# A nanobody against the enamine deaminase RidA

An aspartate, set between a glutamate and a phenylalanine in an acidic loop, was the most distinctive residue of this site on RidA, an enzyme from Pseudomonadota that clears reactive enamine intermediates. Nearby lay a glycine-rich helical segment and a second loop.

Target sequence: MAAQSFHLRPGGEKAFGYAQAVRVGDTLHIAGSLSLDEDFAPLHAGDMGRQIGAAYDAIRRTLAAFGGTLANVVRETIYVTDMDAFIAANDVRMEAYAGWHPATTAVEVRRLAFPECMVEIEVTAVL

Starting nanobody sequence: DVQLQASGGGSVQAGGSLRLSCVASQNIGRFYALGWYRQVPGSQRERVALIILSIILYAGSVEGRFTISRDNAKNSIYLQMNNLKPEDSAVYYCRAISSKSYWGQGTQVTVSS

In silico complex, binder last:
Amino acid sequence: MAAQSFHLRPGGEKAFGYAQAVRVGDTLHIAGSLSLDEDFAPLHAGDMGRQIGAAYDAIRRTLAAFGGTLANVVRETIYVTDMDAFIAANDVRMEAYAGWHPATTAVEVRRLAFPECMVEIEVTAVL
Amino acid sequence: DVQLQASGGGSVQAGGSLRLSCVASQNIGRFYALGWYRQVPGSQRERVALIILSIILYAGSVEGRFTISRDNAKNSIYLQMNNLKPEDSAVYYCRAISSKSYWGQGTQVTVSS
Repeated sequence: MAAQSFHLRPGGEKAFGYAQAVRVGDTLHIAGSLSLDEDFAPLHAGDMGRQIGAAYDAIRRTLAAFGGTLANVVRETIYVTDMDAFIAANDVRMEAYAGWHPATTAVEVRRLAFPECMVEIEVTAVL
Repeated sequence: DVQLQASGGGSVQAGGSLRLSCVASQNIGRFYALGWYRQVPGSQRERVALIILSIILYAGSVEGRFTISRDNAKNSIYLQMNNLKPEDSAVYYCRAISSKSYWGQGTQVTVSS
């Protein structure tokens, strides 16, 4: 089965050796999304809520490239550096899903690839 | 805690050349991205050229005319600007990216027709 890759921020993604998403059949595998600008600079340092929002904006744009929305997300893994901050800002995430509930795991990690980033959201969608 | 000092701007007629320099106060090997941006008053800063790890990106409007380079021994980043056009007039800023974004003070480039 042929795989189709997609780059949201092609320069940085190619430089770091990954694709924002890979589609196989009707399944879209989306790489972990972080609060980054188009040149891979961290955004919203110290602000978990805005970082969550930025991560979902990246995911939403990725899904839109394949005609999908957040309602297509079935699996979600969330990596955070501060679980208390994440729980306090979870309303941002719930608003992004607009009543949909994907299968979600959240876990605290020591650090992410970009130290100013506090959250990374990895999803799988079925189109 | 990281200082970037941009220089080399000036006035030039269309078709001319300028070379911008940016000297960092720390070893530039610590940054995964180094670049040049420009801003016209009332507009957002736009990327002109960026070295991100092993890849170099250029804005479409400058590709073929501008060249970004680096000299790790001198902790310096350069932008060679050839065949300048009036629309290249702007304040040019260097940028270094690691755990956060660091910006240099701007250097004015003015291209007259």

Numbering is sequential along each chain, without an antibody scheme. All structures and outcomes here were computed, and none was tested in the laboratory.

At the start, that aspartate, target Asp39, formed a hydrogen bond with binder Tyr37 and a salt bridge with binder Arg47, both framework residues. The binder's CDR2 covered the helix, CDR1 met target phenylalanines, and CDR3 reached both loops. Each design was made from the current lead, the best design up to that point, and compared with it. All replacements were in the binder.

Design 1. Ile97→Thr and Ser99→Ala, both in CDR3, were predicted to weaken binding greatly. Ile97 had rested on target Ala41 and Ser99 on target Pro115, but the variant could not be placed reliably. Neither replacement could be blamed alone, and the starting design remained the lead.

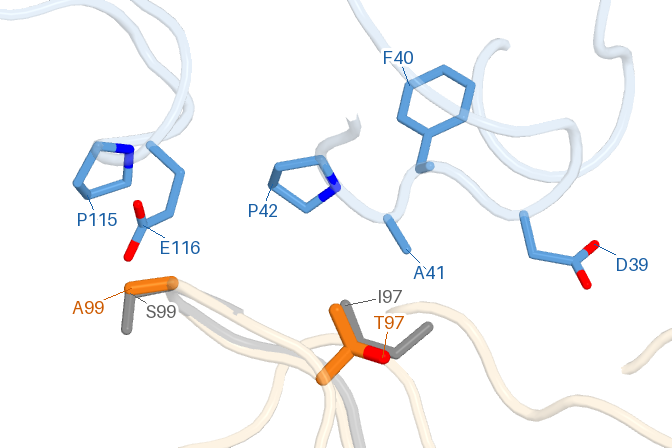
Ile97→Thr and Ser99→Ala laid onto the earlier pose near target Ala41 and Pro115, with old side chains gray, new ones orange and target residues blue. Only one of the repeated predictions is pictured each time, with dashes for its possible hydrogen bonds; some don't hold up in repeat predictions, and the text doesn't count them.

Design 2. With Ser99→Gly alone, the modelled interface improved. Glycine gave up the contact with target Pro115 and only grazed Ala41, Pro42 and Glu116. Binder Lys100 gained a backbone hydrogen bond to target Glu116, although binder Ile55 left target Lys14. Glycine's conformational freedom may have let CDR3 settle better. This became the current lead.

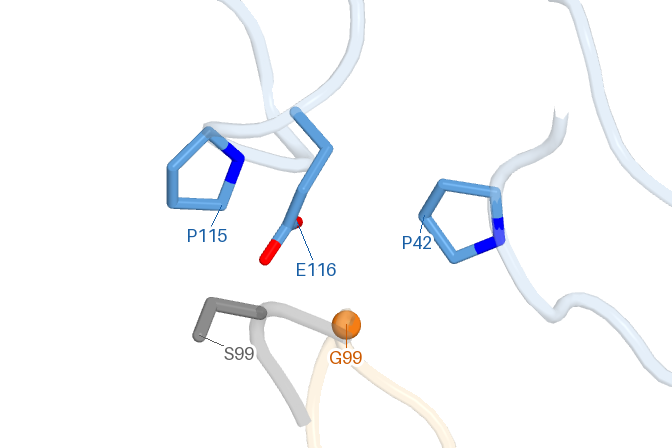
Ser99→Gly near target Pro42, Pro115 and Glu116.

Design 3. Tyr32→Phe in CDR1 and Leu57→Ala in CDR2 made predicted binding much weaker, leaving no dependable pose. Tyr32 had lain against target Phe16, Phe40 and Phe114 and hydrogen-bonded to the Phe40 backbone, while Leu57 had covered target Gly11. The missing hydroxyl or the shortened side chain could each have mattered. Both were discarded.

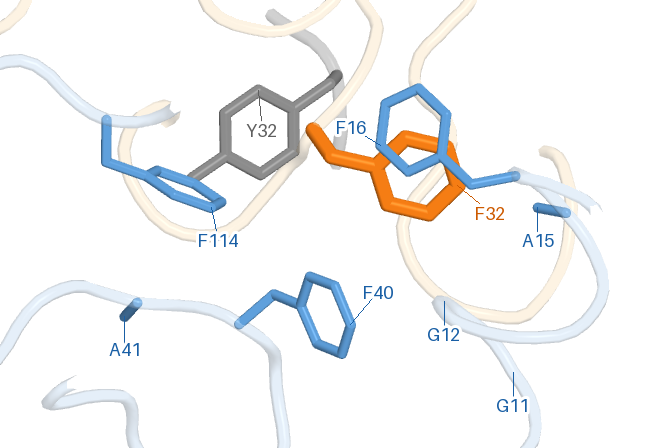
Tyr32→Phe near target Phe16, Phe40 and Phe114.

Design 4. Ile55→His in CDR2 and Gly99→Asn left predicted binding essentially unchanged. Histidine kept the contact with target Ala15 and added Lys14, while asparagine skimmed target Pro42 and Glu116. Binder Ile52 traded target Gly12 for Phe16, and binder Lys100 lost its backbone hydrogen bond. Gains and losses apparently balanced, and the lead stood.

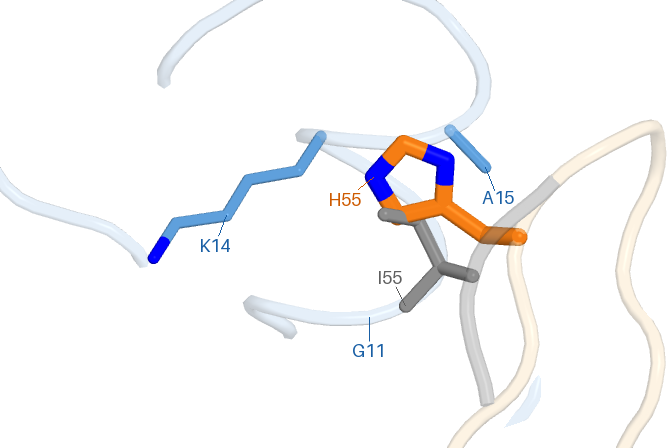
Ile55→His near target Gly11, Lys14 and Ala15.

Design 5. Arg95→His in CDR3 caused the modelled interface to deteriorate sharply. Arginine had formed a salt bridge with target Asp37, and the variant had no trustworthy pose. Histidine, shorter and mostly neutral, probably left this acidic patch short of positive charge. Arg95 stayed.

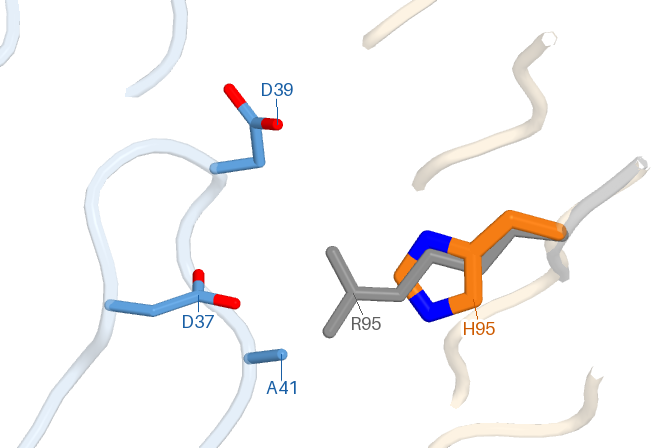
Arg95→His laid onto the earlier pose near target Asp37, Asp39 and Ala41.

Design 6. Predicted binding was far weaker after Ile97→Trp. Isoleucine had fitted against target Ala41, whereas no convincing placement emerged with tryptophan. The indole ring may have been too bulky so close to the target loop, and it was not kept.

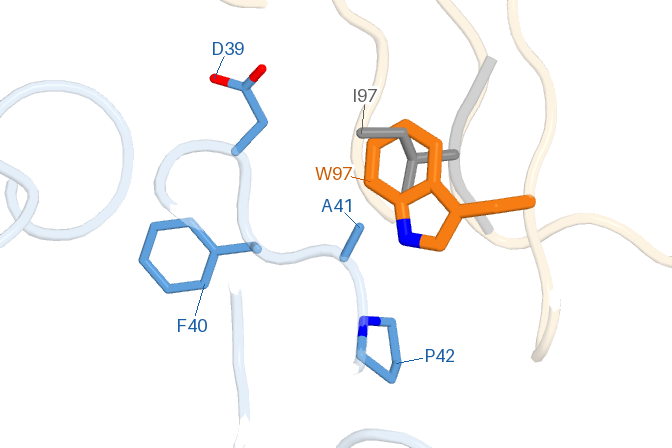
Ile97→Trp near target Asp39, Phe40, Ala41 and Pro42.

Design 7. Ile52→Thr in CDR2 and Ser101→Asn in CDR3 were predicted to weaken binding severely, and the pose became uncertain. Ile52 had nestled among target Gly12, Ala15 and Phe40, whereas Ser101 had only brushed target Ala41. Loss of nonpolar surface at position 52 was the likelier cause, though it was not isolated. The lead was unchanged.

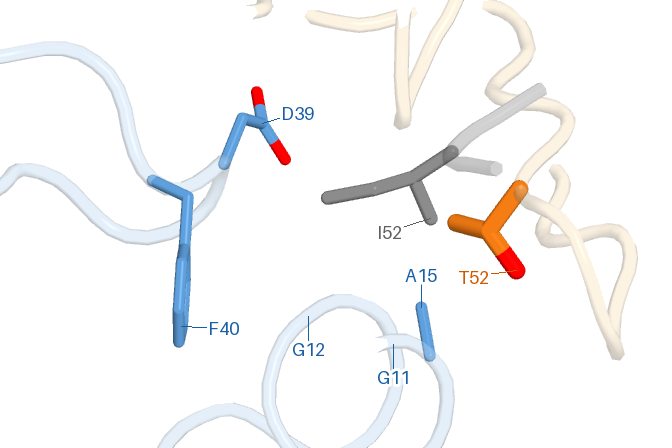
Ile52→Thr near target Gly12, Ala15 and Phe40.

Design 8. Leu57→Glu was predicted to strengthen binding. Like leucine, glutamate lay against target Gly11, but it also formed a hydrogen bond with that residue's backbone. The first turn of a helix exposes amide groups that suit a carboxylate, which plausibly explained the gain. Glu57 entered the current lead.

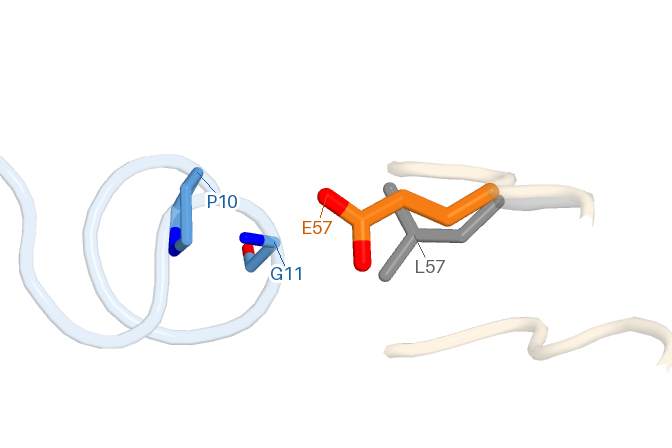
Leu57→Glu beside target Pro10 and Gly11.

Design 9. Gly29→Ser in CDR1 made no appreciable difference to the modelled interface. Neither residue had a persistent contact with the target, so the added hydroxyl presumably had nothing to engage. Gly29 was retained.

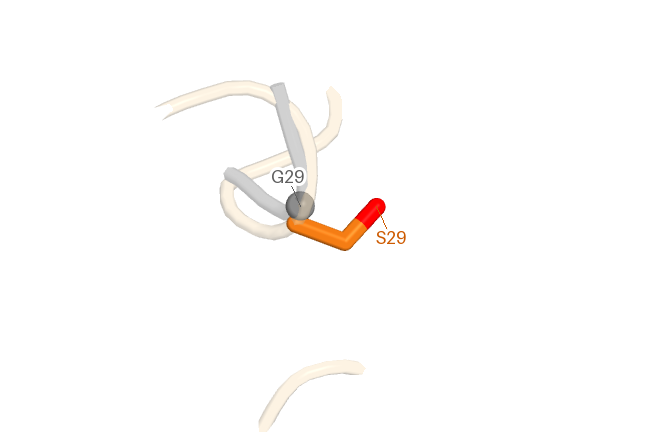
Gly29→Ser, with no target residue close enough to be drawn.

Design 10. After Leu50→Tyr and Ser54→Asp, both in CDR2, predicted binding was stronger. Tyrosine preserved leucine's contact with target Asp39 and added a hydrogen bond to its backbone, while binder Ile52 gained target Phe16. Position 54 had no lasting target contact before or after. The contacts pointed toward tyrosine, but the replacements were not separated, and both were carried forward.

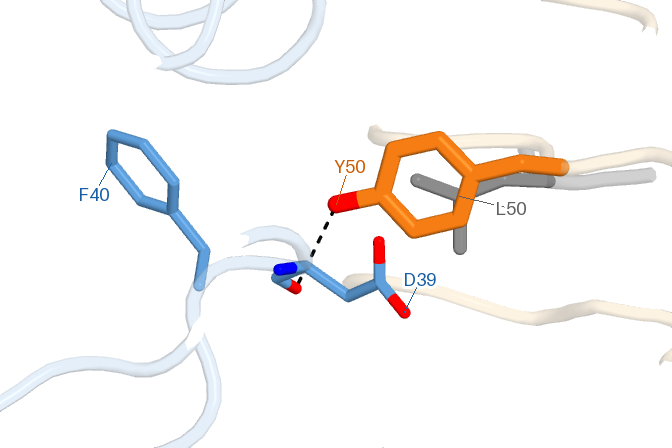
Leu50→Tyr beside target Asp39 and Phe40.

Design 11. With Gly99→Leu, the modelled interface deteriorated greatly. Leucine pressed against target Pro115 in place of glycine's glancing contacts, and binder Ile55 lost target Gly11. Serine had also touched Pro115 and fared worse than glycine, which suggested that loop conformation mattered more than this contact. Gly99 stayed.

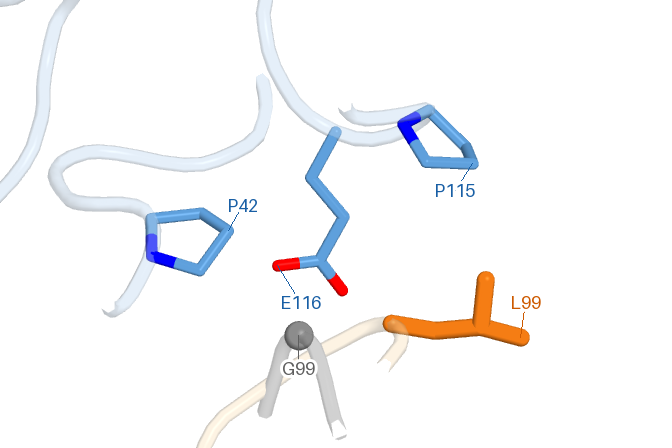
Gly99→Leu near target Pro42, Pro115 and Glu116.

Design 12. Ile97→Pro made predicted binding much weaker. Proline kept target Ala41 but lost Asp39, which isoleucine also touched by this stage. Binder Tyr32 gave up its packing and hydrogen bond with target Phe40, instead meeting Phe16 and the backbone of Ala113, and binder Ile52 lost target Gly11. The rigid ring seemed to disturb the fit well beyond its own position, and it was dropped.

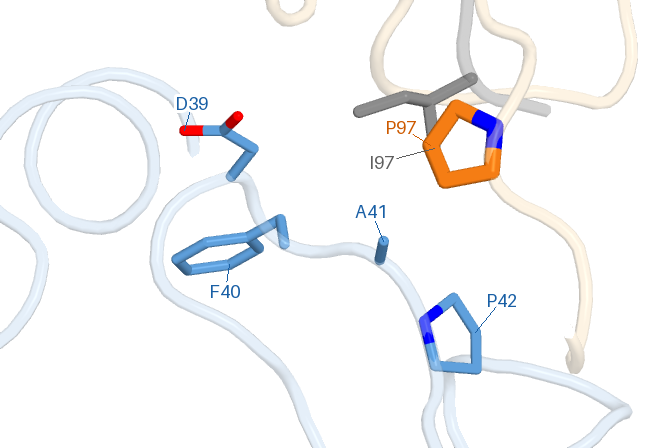
Ile97→Pro near target Asp39, Phe40 and Ala41.

Design 13. Ile52→Ser and Ser101→Val were predicted to weaken binding drastically, with no credible pose remaining. Ile52 had by now spanned target Gly11, Gly12, Ala15, Phe16 and Phe40, while Ser101 still only grazed target Ala41. As in design 7, a small polar residue probably could not fill isoleucine's place, but position 101 had again changed too. Neither replacement was kept.

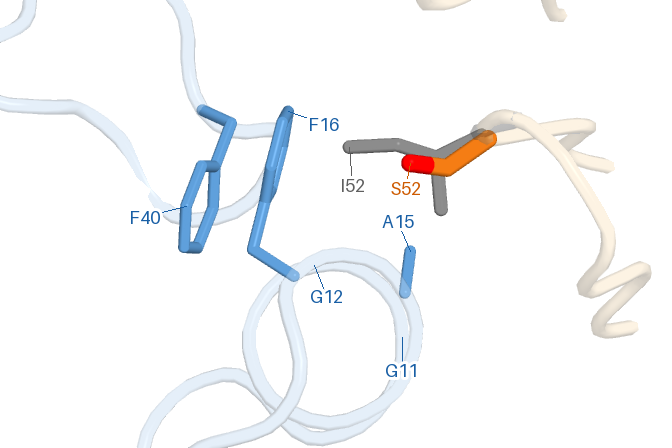
Ile52→Ser laid onto the earlier pose near target Gly12, Ala15, Phe16 and Phe40.

Design 14. The modelled interface deteriorated markedly with Glu57→Thr. Threonine scarcely reached target Gly11 and lost the backbone hydrogen bond, and binder Ile55 also parted from Gly11. Length appeared to matter, since leucine had at least packed there and glutamate had both packed and bonded. Glu57 remained.

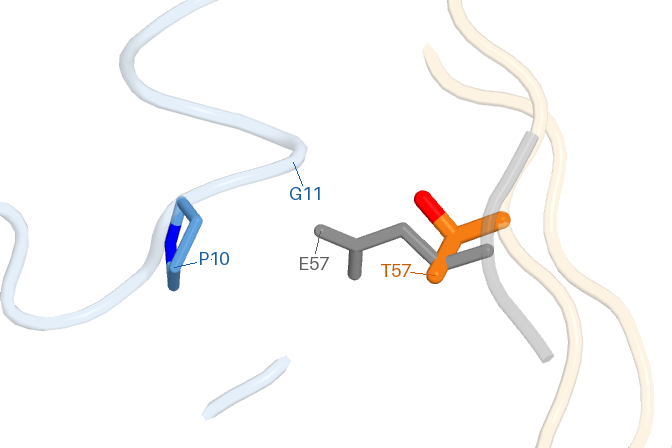
Glu57→Thr beside target Pro10 and Gly11.

Design 15. Ile55→Val and Ile97→Met gave far weaker predicted binding. Valine retained target Gly11 and Ala15 and added Lys14, while methionine touched target Asp39 and Ala41 just as isoleucine had. The contacts did not explain the decline, and the lead kept both isoleucines.

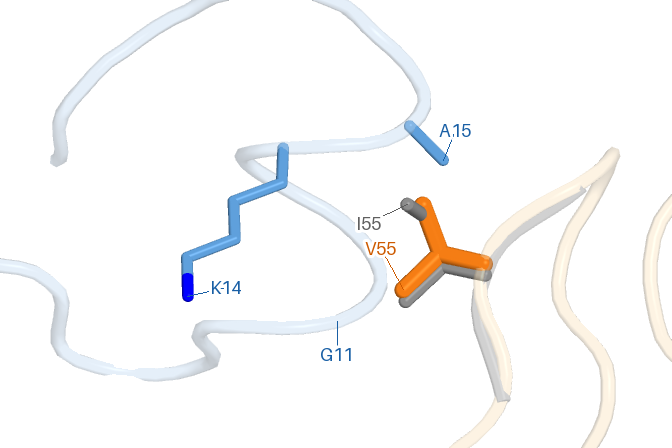
Ile55→Val near target Gly11, Lys14 and Ala15.

Design 16. With Arg95→Phe and Ser101→Lys, the modelled interface improved. Arginine's salt bridges, which now involved both target Asp37 and Asp39, passed to lysine, which also lay along Asp39 and Ala41, where serine had made only faint contact. Phenylalanine settled against Asp39. Binder Arg47 gained a hydrogen bond to the backbone of target Glu38, and binder Ile55 regained target Lys14. Read with design 5, this suggested that the charge could be relocated but not simply removed. The pair joined the current lead.

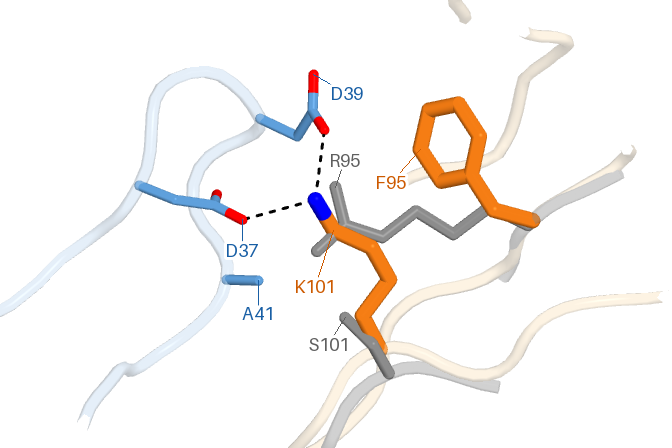
Ser101→Lys and Arg95→Phe near target Asp37, Asp39 and Ala41.

Design 17. Tyr32→Arg was predicted to weaken binding. Arginine kept the hydrogen bond to the target Phe40 backbone and the contact with Phe114, but packed against Phe16 instead of Phe40. Binder Tyr50 lost its hydrogen bond to target Asp39, and binder Ile52 lost Phe16. An aromatic ring seemed to suit this phenylalanine cluster better, and Tyr32 stayed.

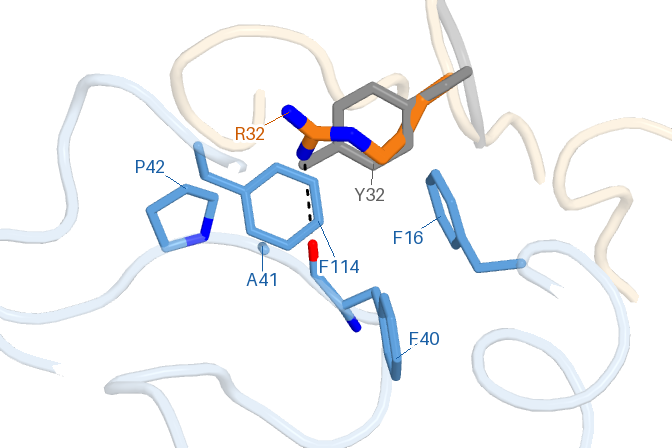
Tyr32→Arg near target Phe16, Phe40 and Phe114.

Design 18. Predicted binding was very much weaker with Tyr50→Glu and Phe95→Leu, and no reliable pose was found. Both rings had flanked target Asp39, with tyrosine bonded to its backbone. A carboxylate beside this acidic loop would be expected to be repelled, although leucine may have contributed as well. Both were rejected.

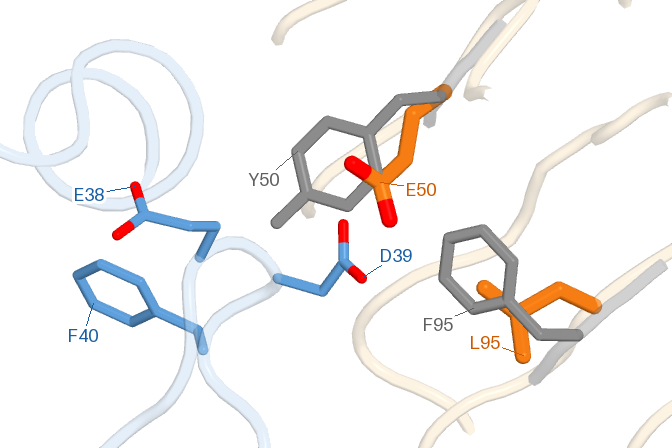
Tyr50→Glu and Phe95→Leu near target Glu38, Asp39 and Phe40.

Design 19. Phe95→Leu and Gly99→Glu made the modelled interface deteriorate steeply. Leucine hardly reached target Asp39, and glutamate lay against the like-charged target Glu116, which glycine had only skimmed. Binder Tyr37 also lost its packing on Asp39, and binder Ile52 its contact with target Phe16. Poorer cover or repulsion could each have been responsible, and the lead stood.

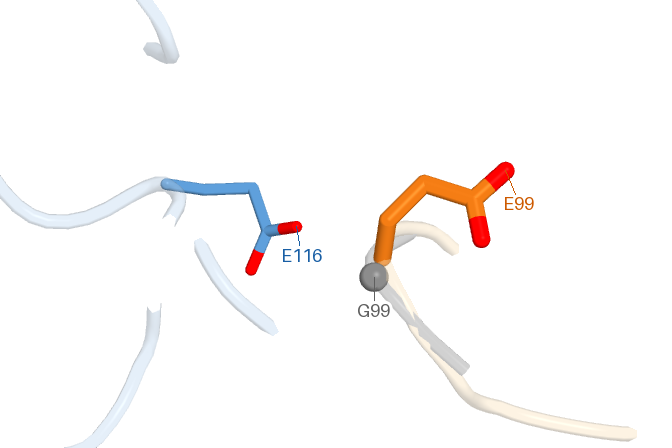
Gly99→Glu beside target Glu116.

The best overall was design 16, carrying Leu50→Tyr, Ser54→Asp, Leu57→Glu, Arg95→Phe, Ser99→Gly and Ser101→Lys. Its interface was modelled with confidence, and its predicted binding was far stronger than that of the starting design.

Final nanobody sequence: DVQLQASGGGSVQAGGSLRLSCVASQNIGRFYALGWYRQVPGSQRERVAYIILDIIEYAGSVEGRFTISRDNAKNSIYLQMNNLKPEDSAVYYCFAISGKKYWGQGTQVTVSS

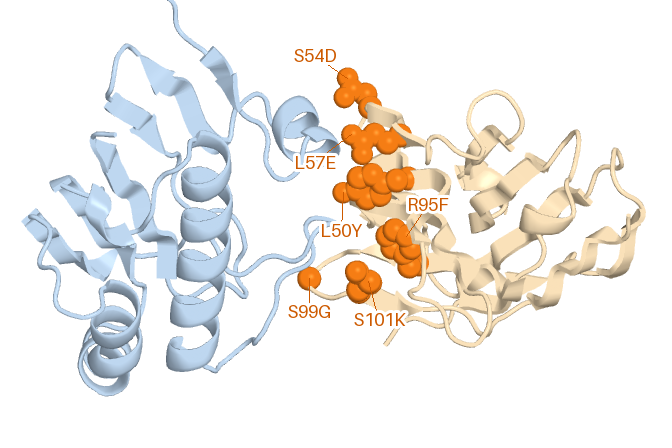
The whole final complex, with the target pale blue, the binder pale orange and side chains that differ from the start as orange spheres.

The predictions favored a binder that surrounded target Asp39 with positive charge and aromatic rings. Binder Arg47 and Lys101 supplied the charge, with Lys101 also reaching target Asp37. Binder Tyr37 and Tyr50 supplied hydrogen bonds and packing, while Phe95 and Ile97 completed the cover. Along the target helix, nonpolar binder Ile52, Leu53 and Ile55 made the packing contacts, and position 57 was best served by a long side chain able to bond to the target Gly11 backbone. Tyrosine at binder position 32 combined packing on the target phenylalanines with a hydrogen bond to the Phe40 backbone. Position 99 favored glycine, although asparagine was tolerated alongside His55.

The predictions disfavored removing the positive charge near target Asp37 without a substitute, and putting tryptophan or proline at binder position 97, arginine at 32, threonine at 57 or leucine at 99. Evidence from paired replacements alone also argued against small polar residues at binder position 52, leucine at 95, and acidic side chains at 50 or 99, where they would face the target's own carboxylates.